A binder for the molybdenum-pterin-binding protein mop faces a chemically mixed site. Strands and a short loop present valine, leucine and isoleucine side chains among polar and charged groups. Covering nonpolar surface is generally favourable, but any polar group shut away from water needs a new partner, and the binder has to balance the two.

Target sequence: MKLSARNALKGKVVDISKGQVVAKVKVDVGGQFITSLISIEAIEDLALKVGDDVSAIIKASEVIIGK

Starting design, an 87-residue minibinder: SNNGILSAAVIDLMLEIVRKVVKMKSIKDMKNYIKKEMRKNGVDSKKIFDALFEAVKEIMANPKIKEDEDKFFNIIELTFEKLKALQ

Predicted structure:
Amino acid sequence: MKLSARNALKGKVVDISKGQVVAKVKVDVGGQFITSLISIEAIEDLALKVGDDVSAIIKASEVIIGK
Amino acid sequence: SNNGILSAAVIDLMLEIVRKVVKMKSIKDMKNYIKKEMRKNGVDSKKIFDALFEAVKEIMANPKIKEDEDKFFNIIELTFEKLKALQ
């Protein structure tokens, strides 16, 4: 369950790099990319595939503003 | 308990811990944070602690790893794969 104060960016999965324990998922969110590191079990539970329409969900507290 | 099982929840916790502790400047603070978060989440495993600490030490030994997501991923995967092999 995500926190009530969160960011959700709609996008499309463009790459999945699987290890034996974790996977790196790259999502195109409208011309920019977000990378997520999740477990292999999560890939299987979501049946995640390249081309899937997804949301990149980020807790507000985890967003850092750089200038 | 048998904390050798790497469920999605445990792996998610381990990833969150690594991302936080690689930003710390003190080895003592890193160790304390890892222990605190593991205990808070009911994970009591020396093998998991050692894998987390090993991954963090390797990432911190090369500052460019934090800026290269592929190298960061590789360190995490290799360390966690080693832990999985100990099950």
């Amino acid at each position: 369950m995500k926190l009530s104060a969160r960011n959700a960016l709609k996008g499309k999965v463009v790459d999945i790099s699987k290890g034996q324990v974790v996977a790196k998922v790259k999502v195109d969110v409208g011309g920019q990319f977000i990378t997520s590191l999740i477990s292999i079990e999560a890939i299987e539970d979501l049946a995640l595939k390249v081309g899937d329409d997804v949301s990149a969900i980020i807790k507000a507290s985890e967003v850092i503003i750089g200038k | 308990s048998n904390n050798g099982i790497l469920s999605a929840a445990v792996i998610d916790l381990m990833l969150e811990i690594v991302r936080k502790v690689v930003k710390m400047k003190s080895i003592k603070d890193m160790k304390n944070y890892i222990k605190k978060e593991m205990r808070k989440n009911g994970v009591d495993s020396k093998k998991i602690f050692d894998a987390l600490f090993e991954a963090v030490k390797e990432i911190m030994a090369n500052p460019k790893i934090k800026e290269d997501e592929d190298k960061f991923f590789n360190i995490i995967e290799l360390t966690f794969e080693k832990l999985k092999a100990l099950q």

All structures and binding effects described here come from computation, and only experiments could confirm them. Each variant is built on the current lead, the best design so far, and compared with it.

## Variant 1: position 15

L15I is predicted to strengthen binding greatly. The starting design has no reliable placement on the target, whereas the variant docks with Ile15, in binder helix 1, against target Val22. Isoleucine is the same size as leucine but branches closer to the backbone, so the gain probably reflects shape. This variant becomes the current lead.

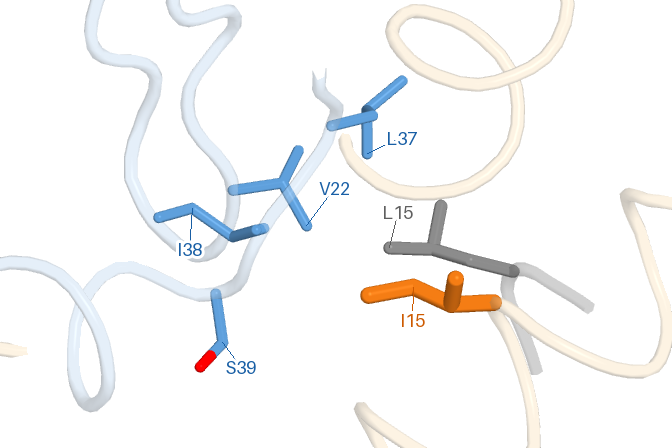
L15I near target Val22, Leu37, Ile38 and Ser39, with the old side chain in gray, the new one in orange and target residues in blue. In every panel, a dashed line is a polar contact in that particular model; the discussion ignores those that don't recur across predictions.

## Variant 2: positions 72, 73 and 77

F72L+F73Y+E77L comes out far behind in the prediction. In the current lead, these helix 4 residues all meet the target: Phe72 rests on Leu37, Phe73 covers Gly19, Val22 and Lys24, and Glu77 hydrogen-bonds to the backbone of Gln20, Val21 and Val22. The variant has no dependable bound structure. A leucine side chain cannot make those hydrogen bonds, which is a plausible cause, although the three mutations are not separated.

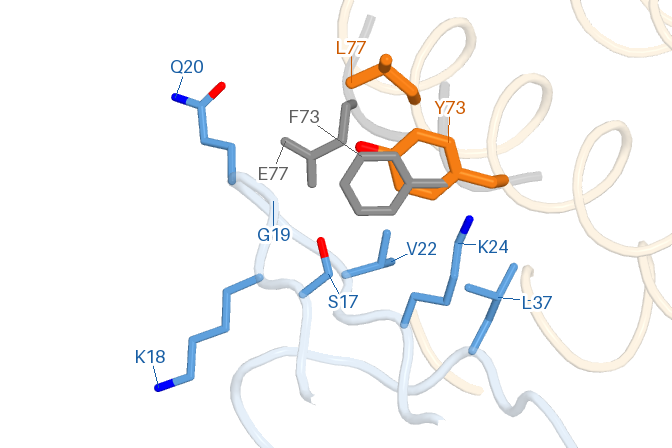
F73Y and E77L beside target Gly19, Gln20, Val22, Lys24 and Leu37.

## Variant 3: positions 72, 77 and 80

With F72M+E77L+F80W, the modelled interaction gets much weaker. Binder Phe72 and Glu77 are again replaced, and Phe80, which lies against target Gln20 and Val21, gives way to a larger ring. No convincing docking remains. Lost hydrogen bonds or crowding at the loop could each contribute, and none of these mutations is kept.

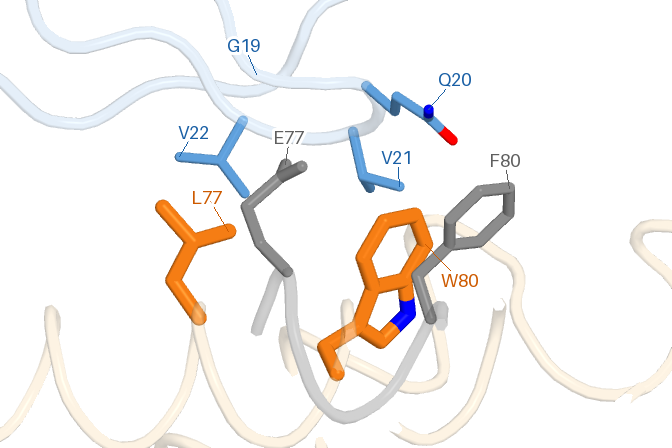
E77L and F80W with target Gly19, Gln20, Val21 and Val22.

## Variant 4: positions 69, 80 and 81

E69W+F80Y+E81T is expected to be a stronger binder. In helix 4, Glu69 touches only target Thr35, while Trp69 extends to Ser36 and Leu37. Binder Tyr80 keeps the ring contact with target Gln20 and Val21, and Thr81 only grazes Gln20, giving up the hydrogen bond made by Glu81. That bond appears dispensable, but the gain cannot be assigned to any one mutation. All three are carried forward.

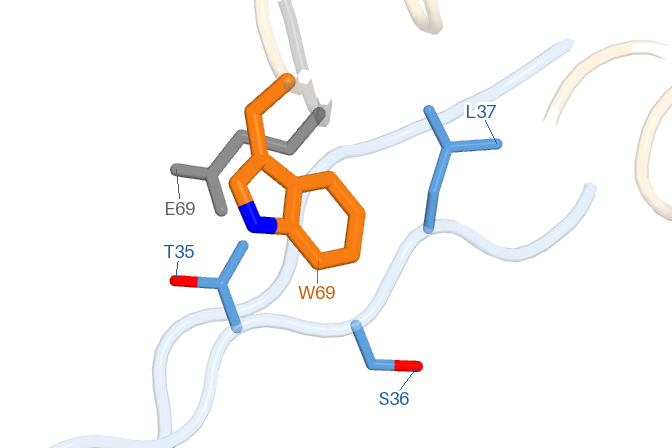
E69W alongside target Thr35, Ser36 and Leu37.

## Variant 5: position 72

F72E comes out ahead in the prediction. Binder Phe72 leans on target Leu37, which Glu72 hardly reaches. Elsewhere, binder Ala8 gains contact with target Glu41, binder Arg19 loses its salt bridge to target Glu62, and binder Trp69 leaves target Ser36 and Leu37. These shifts suggest a small repositioning, but they do not readily explain the gain. Glu72 joins the current lead.

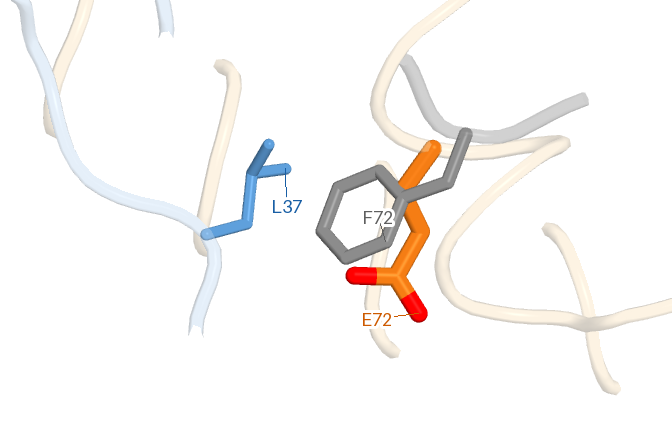
F72E next to target Leu37.

## Variant 6: positions 20, 69 and 86

K20P+W69E+L86Q is predicted to strengthen binding. Pro20 removes a salt bridge between binder helix 1 and target Glu62. Restoring binder Glu69 keeps the contact with target Thr35 but drops the one that tryptophan now makes with Lys24, and binder position 86 has no lasting contact either way.

The contacts do not account for the improvement. Glutamate may suit the neighbourhood of the positive Lys24, or proline may reshape its helix, but neither is tested alone. The whole set is retained.

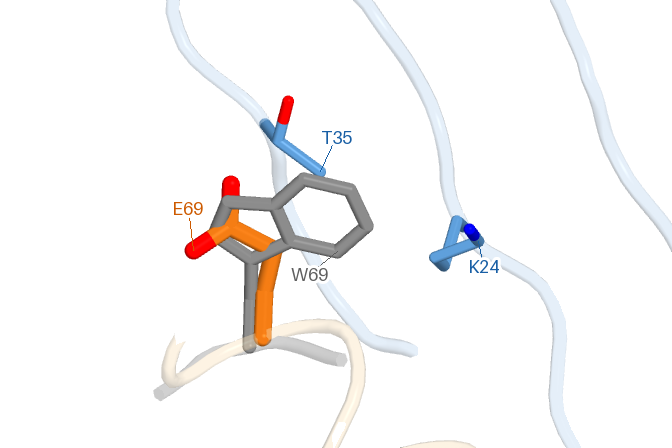
W69E with target Lys24 and Thr35.

## Variant 7: position 11

I11V leaves predicted binding about the same. Ile11, in binder helix 1, contacts target Val21 and Ser39, and the shorter valine keeps only Ser39. A slightly smaller branched, nonpolar side chain seems adequate, but with no clear advantage the current lead keeps Ile11.

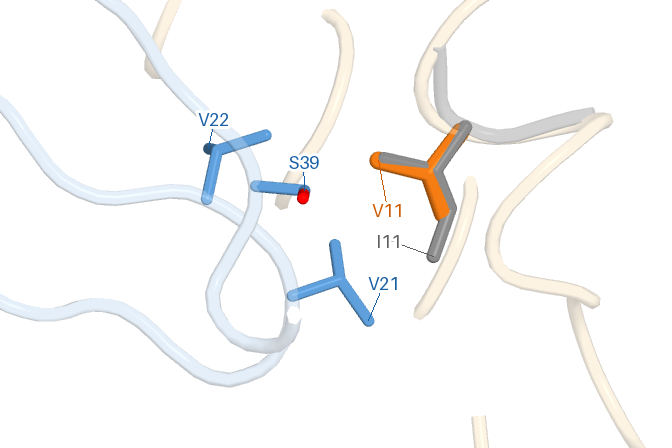
I11V near target Val21, Val22 and Ser39.

## Variant 8: positions 11, 72 and 77

I11V+E72H+E77L is expected to be a much weaker binder. It has no well-defined position on the target. Because I11V is tolerated alone and binder Glu72 only brushes target Leu37, suspicion falls mainly on losing the hydrogen bonds from Glu77 to the target backbone. An effect of the histidine, or of the combination, remains possible.

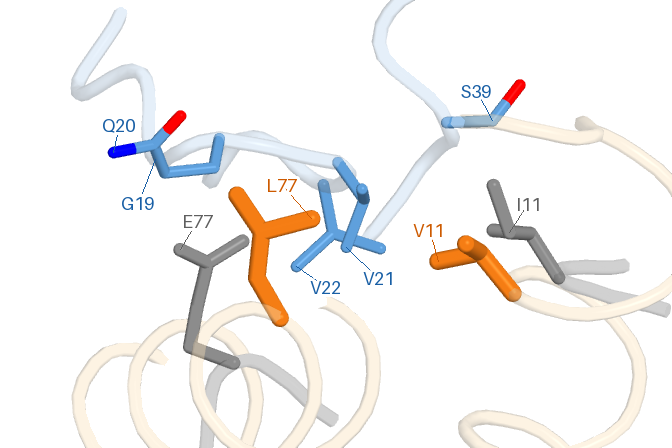
E77L and I11V, laid onto the earlier design's pose, with target Gly19, Gln20, Val21, Val22 and Ser39.

## Variant 9: positions 73, 77 and 80

F73R+E77L+Y80L is predicted to weaken binding sharply. In the current lead, Phe73 spans target Lys18, Gly19, Val22, Lys24 and Leu37, while binder Glu77 and Tyr80 hold the loop at target Gln20 and Val21. The variant removes both rings along with the carboxylate, and no longer docks reliably. An arginine near the target's lysines may add charge repulsion.

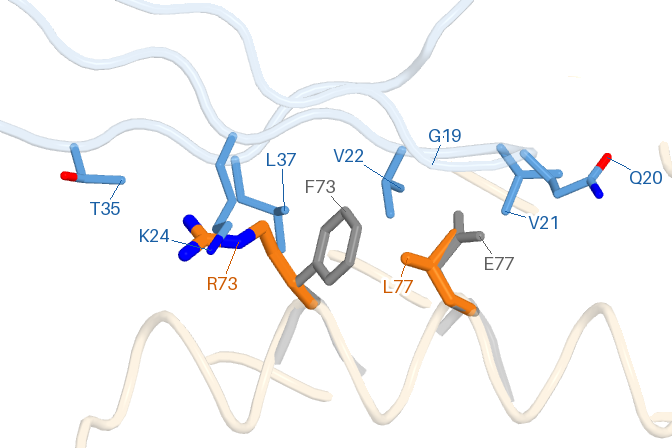
E77L and F73R, superimposed on the earlier design's pose, with target Gln20, Val21, Val22, Lys24 and Leu37.

## Variant 10: position 86

With Q86L, the modelled interaction is essentially unchanged. Neither residue, at the end of binder helix 4, makes a persistent target contact. This reversal suggests that L86Q contributes little to the gain in variant 6. Gln86 stays.

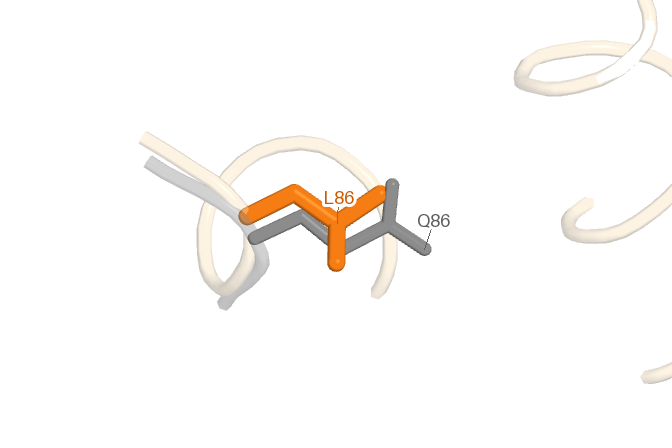
Q86L, with no target residue close enough to be drawn.

## Variant 11: positions 11, 72 and 76

I11Y+E72L+I76V falls far behind in the prediction. In the current lead, Ile11 sits against target Val21 and Ser39, Ile76 meets target Val22, and Glu72 skims target Leu37. The variant yields no trustworthy complex to inspect. Tyrosine may be too bulky at position 11, and valine may cover Val22 less well, but their shares of the loss, and that of E72L, are unknown.

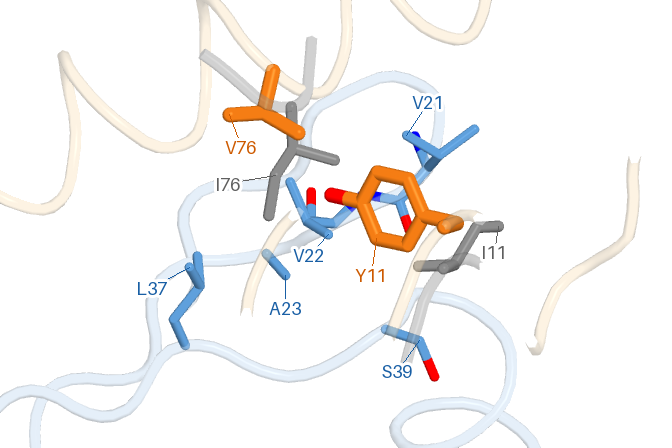
I11Y and I76V, placed on the earlier design's pose, with target Val21, Val22, Ala23, Leu37 and Ser39.

## Variant 12: position 9

A9S comes out about level in the prediction. Neither alanine nor serine at this helix 1 position engages the target consistently, so the added hydroxyl presumably has nothing to offer the interface. The current lead keeps Ala9.

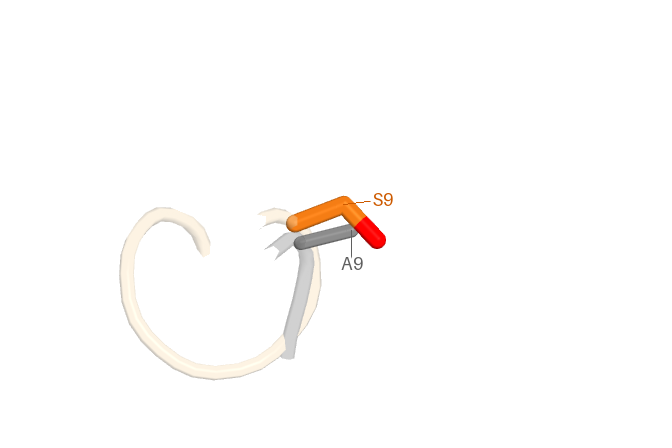
A9S, with no target residue near enough to show.

## Variant 13: position 19

R19H makes no appreciable difference to predicted binding. Arg19, in binder helix 1, has only a glancing contact with target Glu62, and so does histidine. With the salt bridge already gone in variant 5, there is probably little left to lose. The mutation is not adopted.

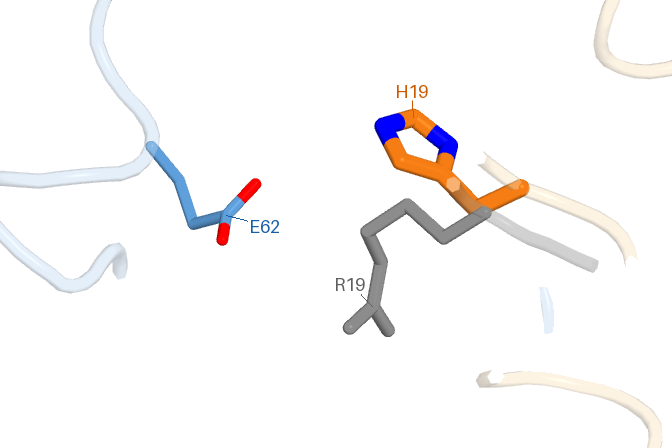
R19H and target Glu62.

## Variant 14: positions 8, 11 and 77

With A8N+I11L+E77M, the modelled interaction gets far weaker. Binder Asn8 makes fuller contact with target Glu41, and Leu11 still meets target Val21 and Ser39. Met77 lies against target Gly19, Gln20 and Val22, as glutamate does, but makes none of its backbone hydrogen bonds. Binder Tyr80 gains a hydrogen bond to Gln20, while Ile15 loses target Leu37 and Ile38.

Filling the space beside the loop thus seems a poor substitute for bonding to it, although the helix 1 mutations could also be responsible.

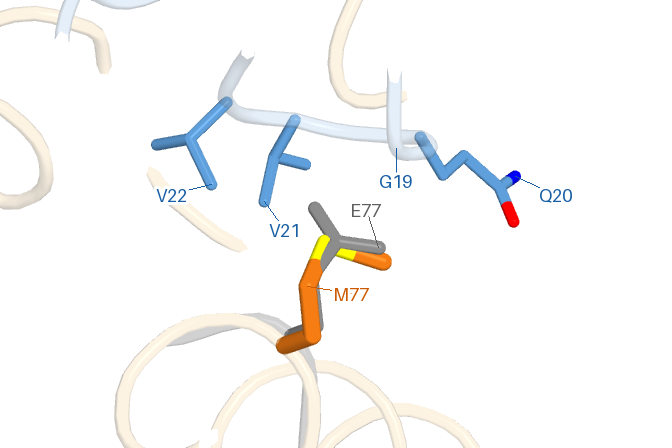
E77M beside target Gly19, Gln20, Val21 and Val22.

## Variant 15: positions 8, 11 and 19

A8F+I11N+R19Y is predicted to weaken binding greatly. Binder Phe8 finds no stable partner, and Asn11 loses target Ser39 and scarcely reaches Val21. Binder Asn2 also slips off Val21. Tyr19 gains contact and a hydrogen bond with target Glu62, which does not rescue the variant. Putting a polar amide beside the nonpolar Val21 is a likely cost, though it is not isolated here.

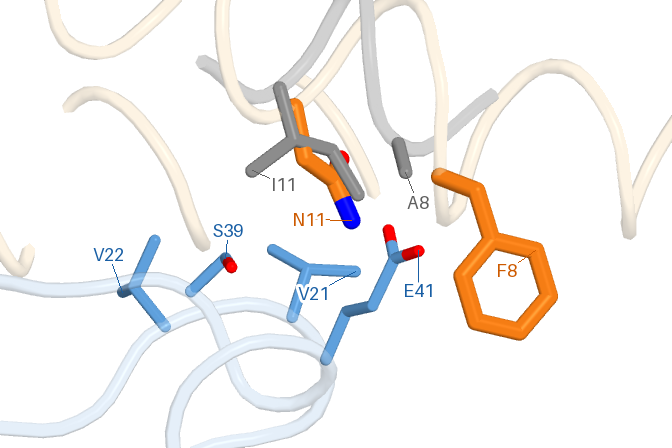
I11N and A8F with target Val21, Val22, Ser39 and Glu41.

## Variant 16: position 73

F73V is expected to be a weaker binder. Valine in helix 4 still touches target Lys24 and Leu37, but loses Lys18, Gly19 and Val22. Glycine has no side chain, so a broad, flat ring can lie close to the backbone there, and valine probably lacks the reach. Phe73 is retained.

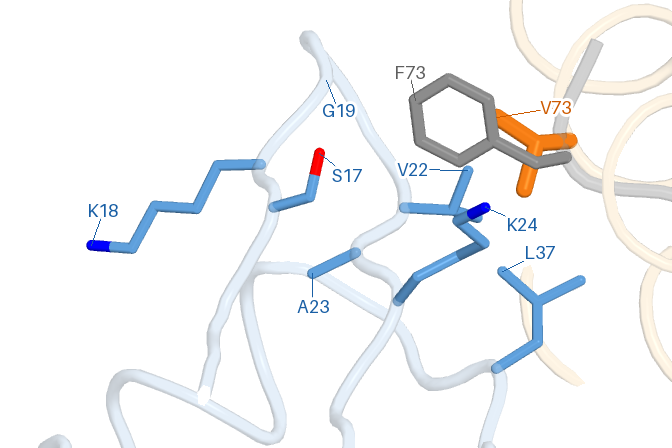
F73V among target Lys18, Gly19, Val22, Lys24 and Leu37.

## The resulting design

The best design overall is variant 6, which comes out far ahead of the start in the prediction. It carries L15I+K20P+F72E+F80Y+E81T+L86Q, with position 69 back at its original glutamate.

Final sequence: SNNGILSAAVIDLMIEIVRPVVKMKSIKDMKNYIKKEMRKNGVDSKKIFDALFEAVKEIMANPKIKEDEDKEFNIIELTYTKLKAQQ

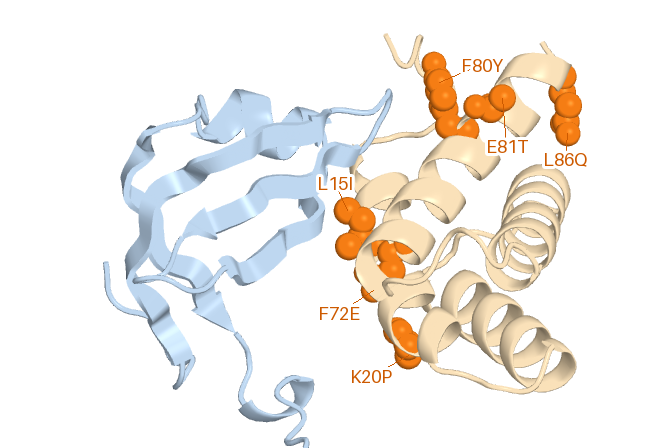
The whole final complex, with the target in pale blue, the binder in pale orange and side chains that differ from the start as orange spheres.

The predictions favour a binder that offers hydrogen bonds to the target backbone from Gln20 to Val22 and surrounds them with nonpolar contact. Binder Glu77 supplies those bonds, its carboxylate being well suited to backbone NH groups. Every variant with leucine or methionine there falls far behind, although each also carries other mutations.

Around that anchor, the models favour a broad ring at binder position 73, where phenylalanine beats valine, and isoleucine over leucine at position 15, against target Val22, Leu37 and Ile38. Binder position 11 takes a compact branched side chain, isoleucine or valine, near target Val21 and Ser39. Binder Ile76 covers target Val22, and phenylalanine or tyrosine at position 80 lies on Gln20 and Val21. In the final model, binder Asp70 also forms a salt bridge with target Lys24, though no variant tests it.

The changes to avoid, on these predictions, are a nonpolar residue at binder position 77, a small one at 73 and, less certainly, a bulky or polar one at 11. Binder positions 9, 19 and 86 tolerate the single mutations tried, and salt bridges to target Glu62 appear optional. Position 72 fares better with glutamate than with phenylalanine despite touching the target less, so added contact alone is no guarantee of stronger predicted binding.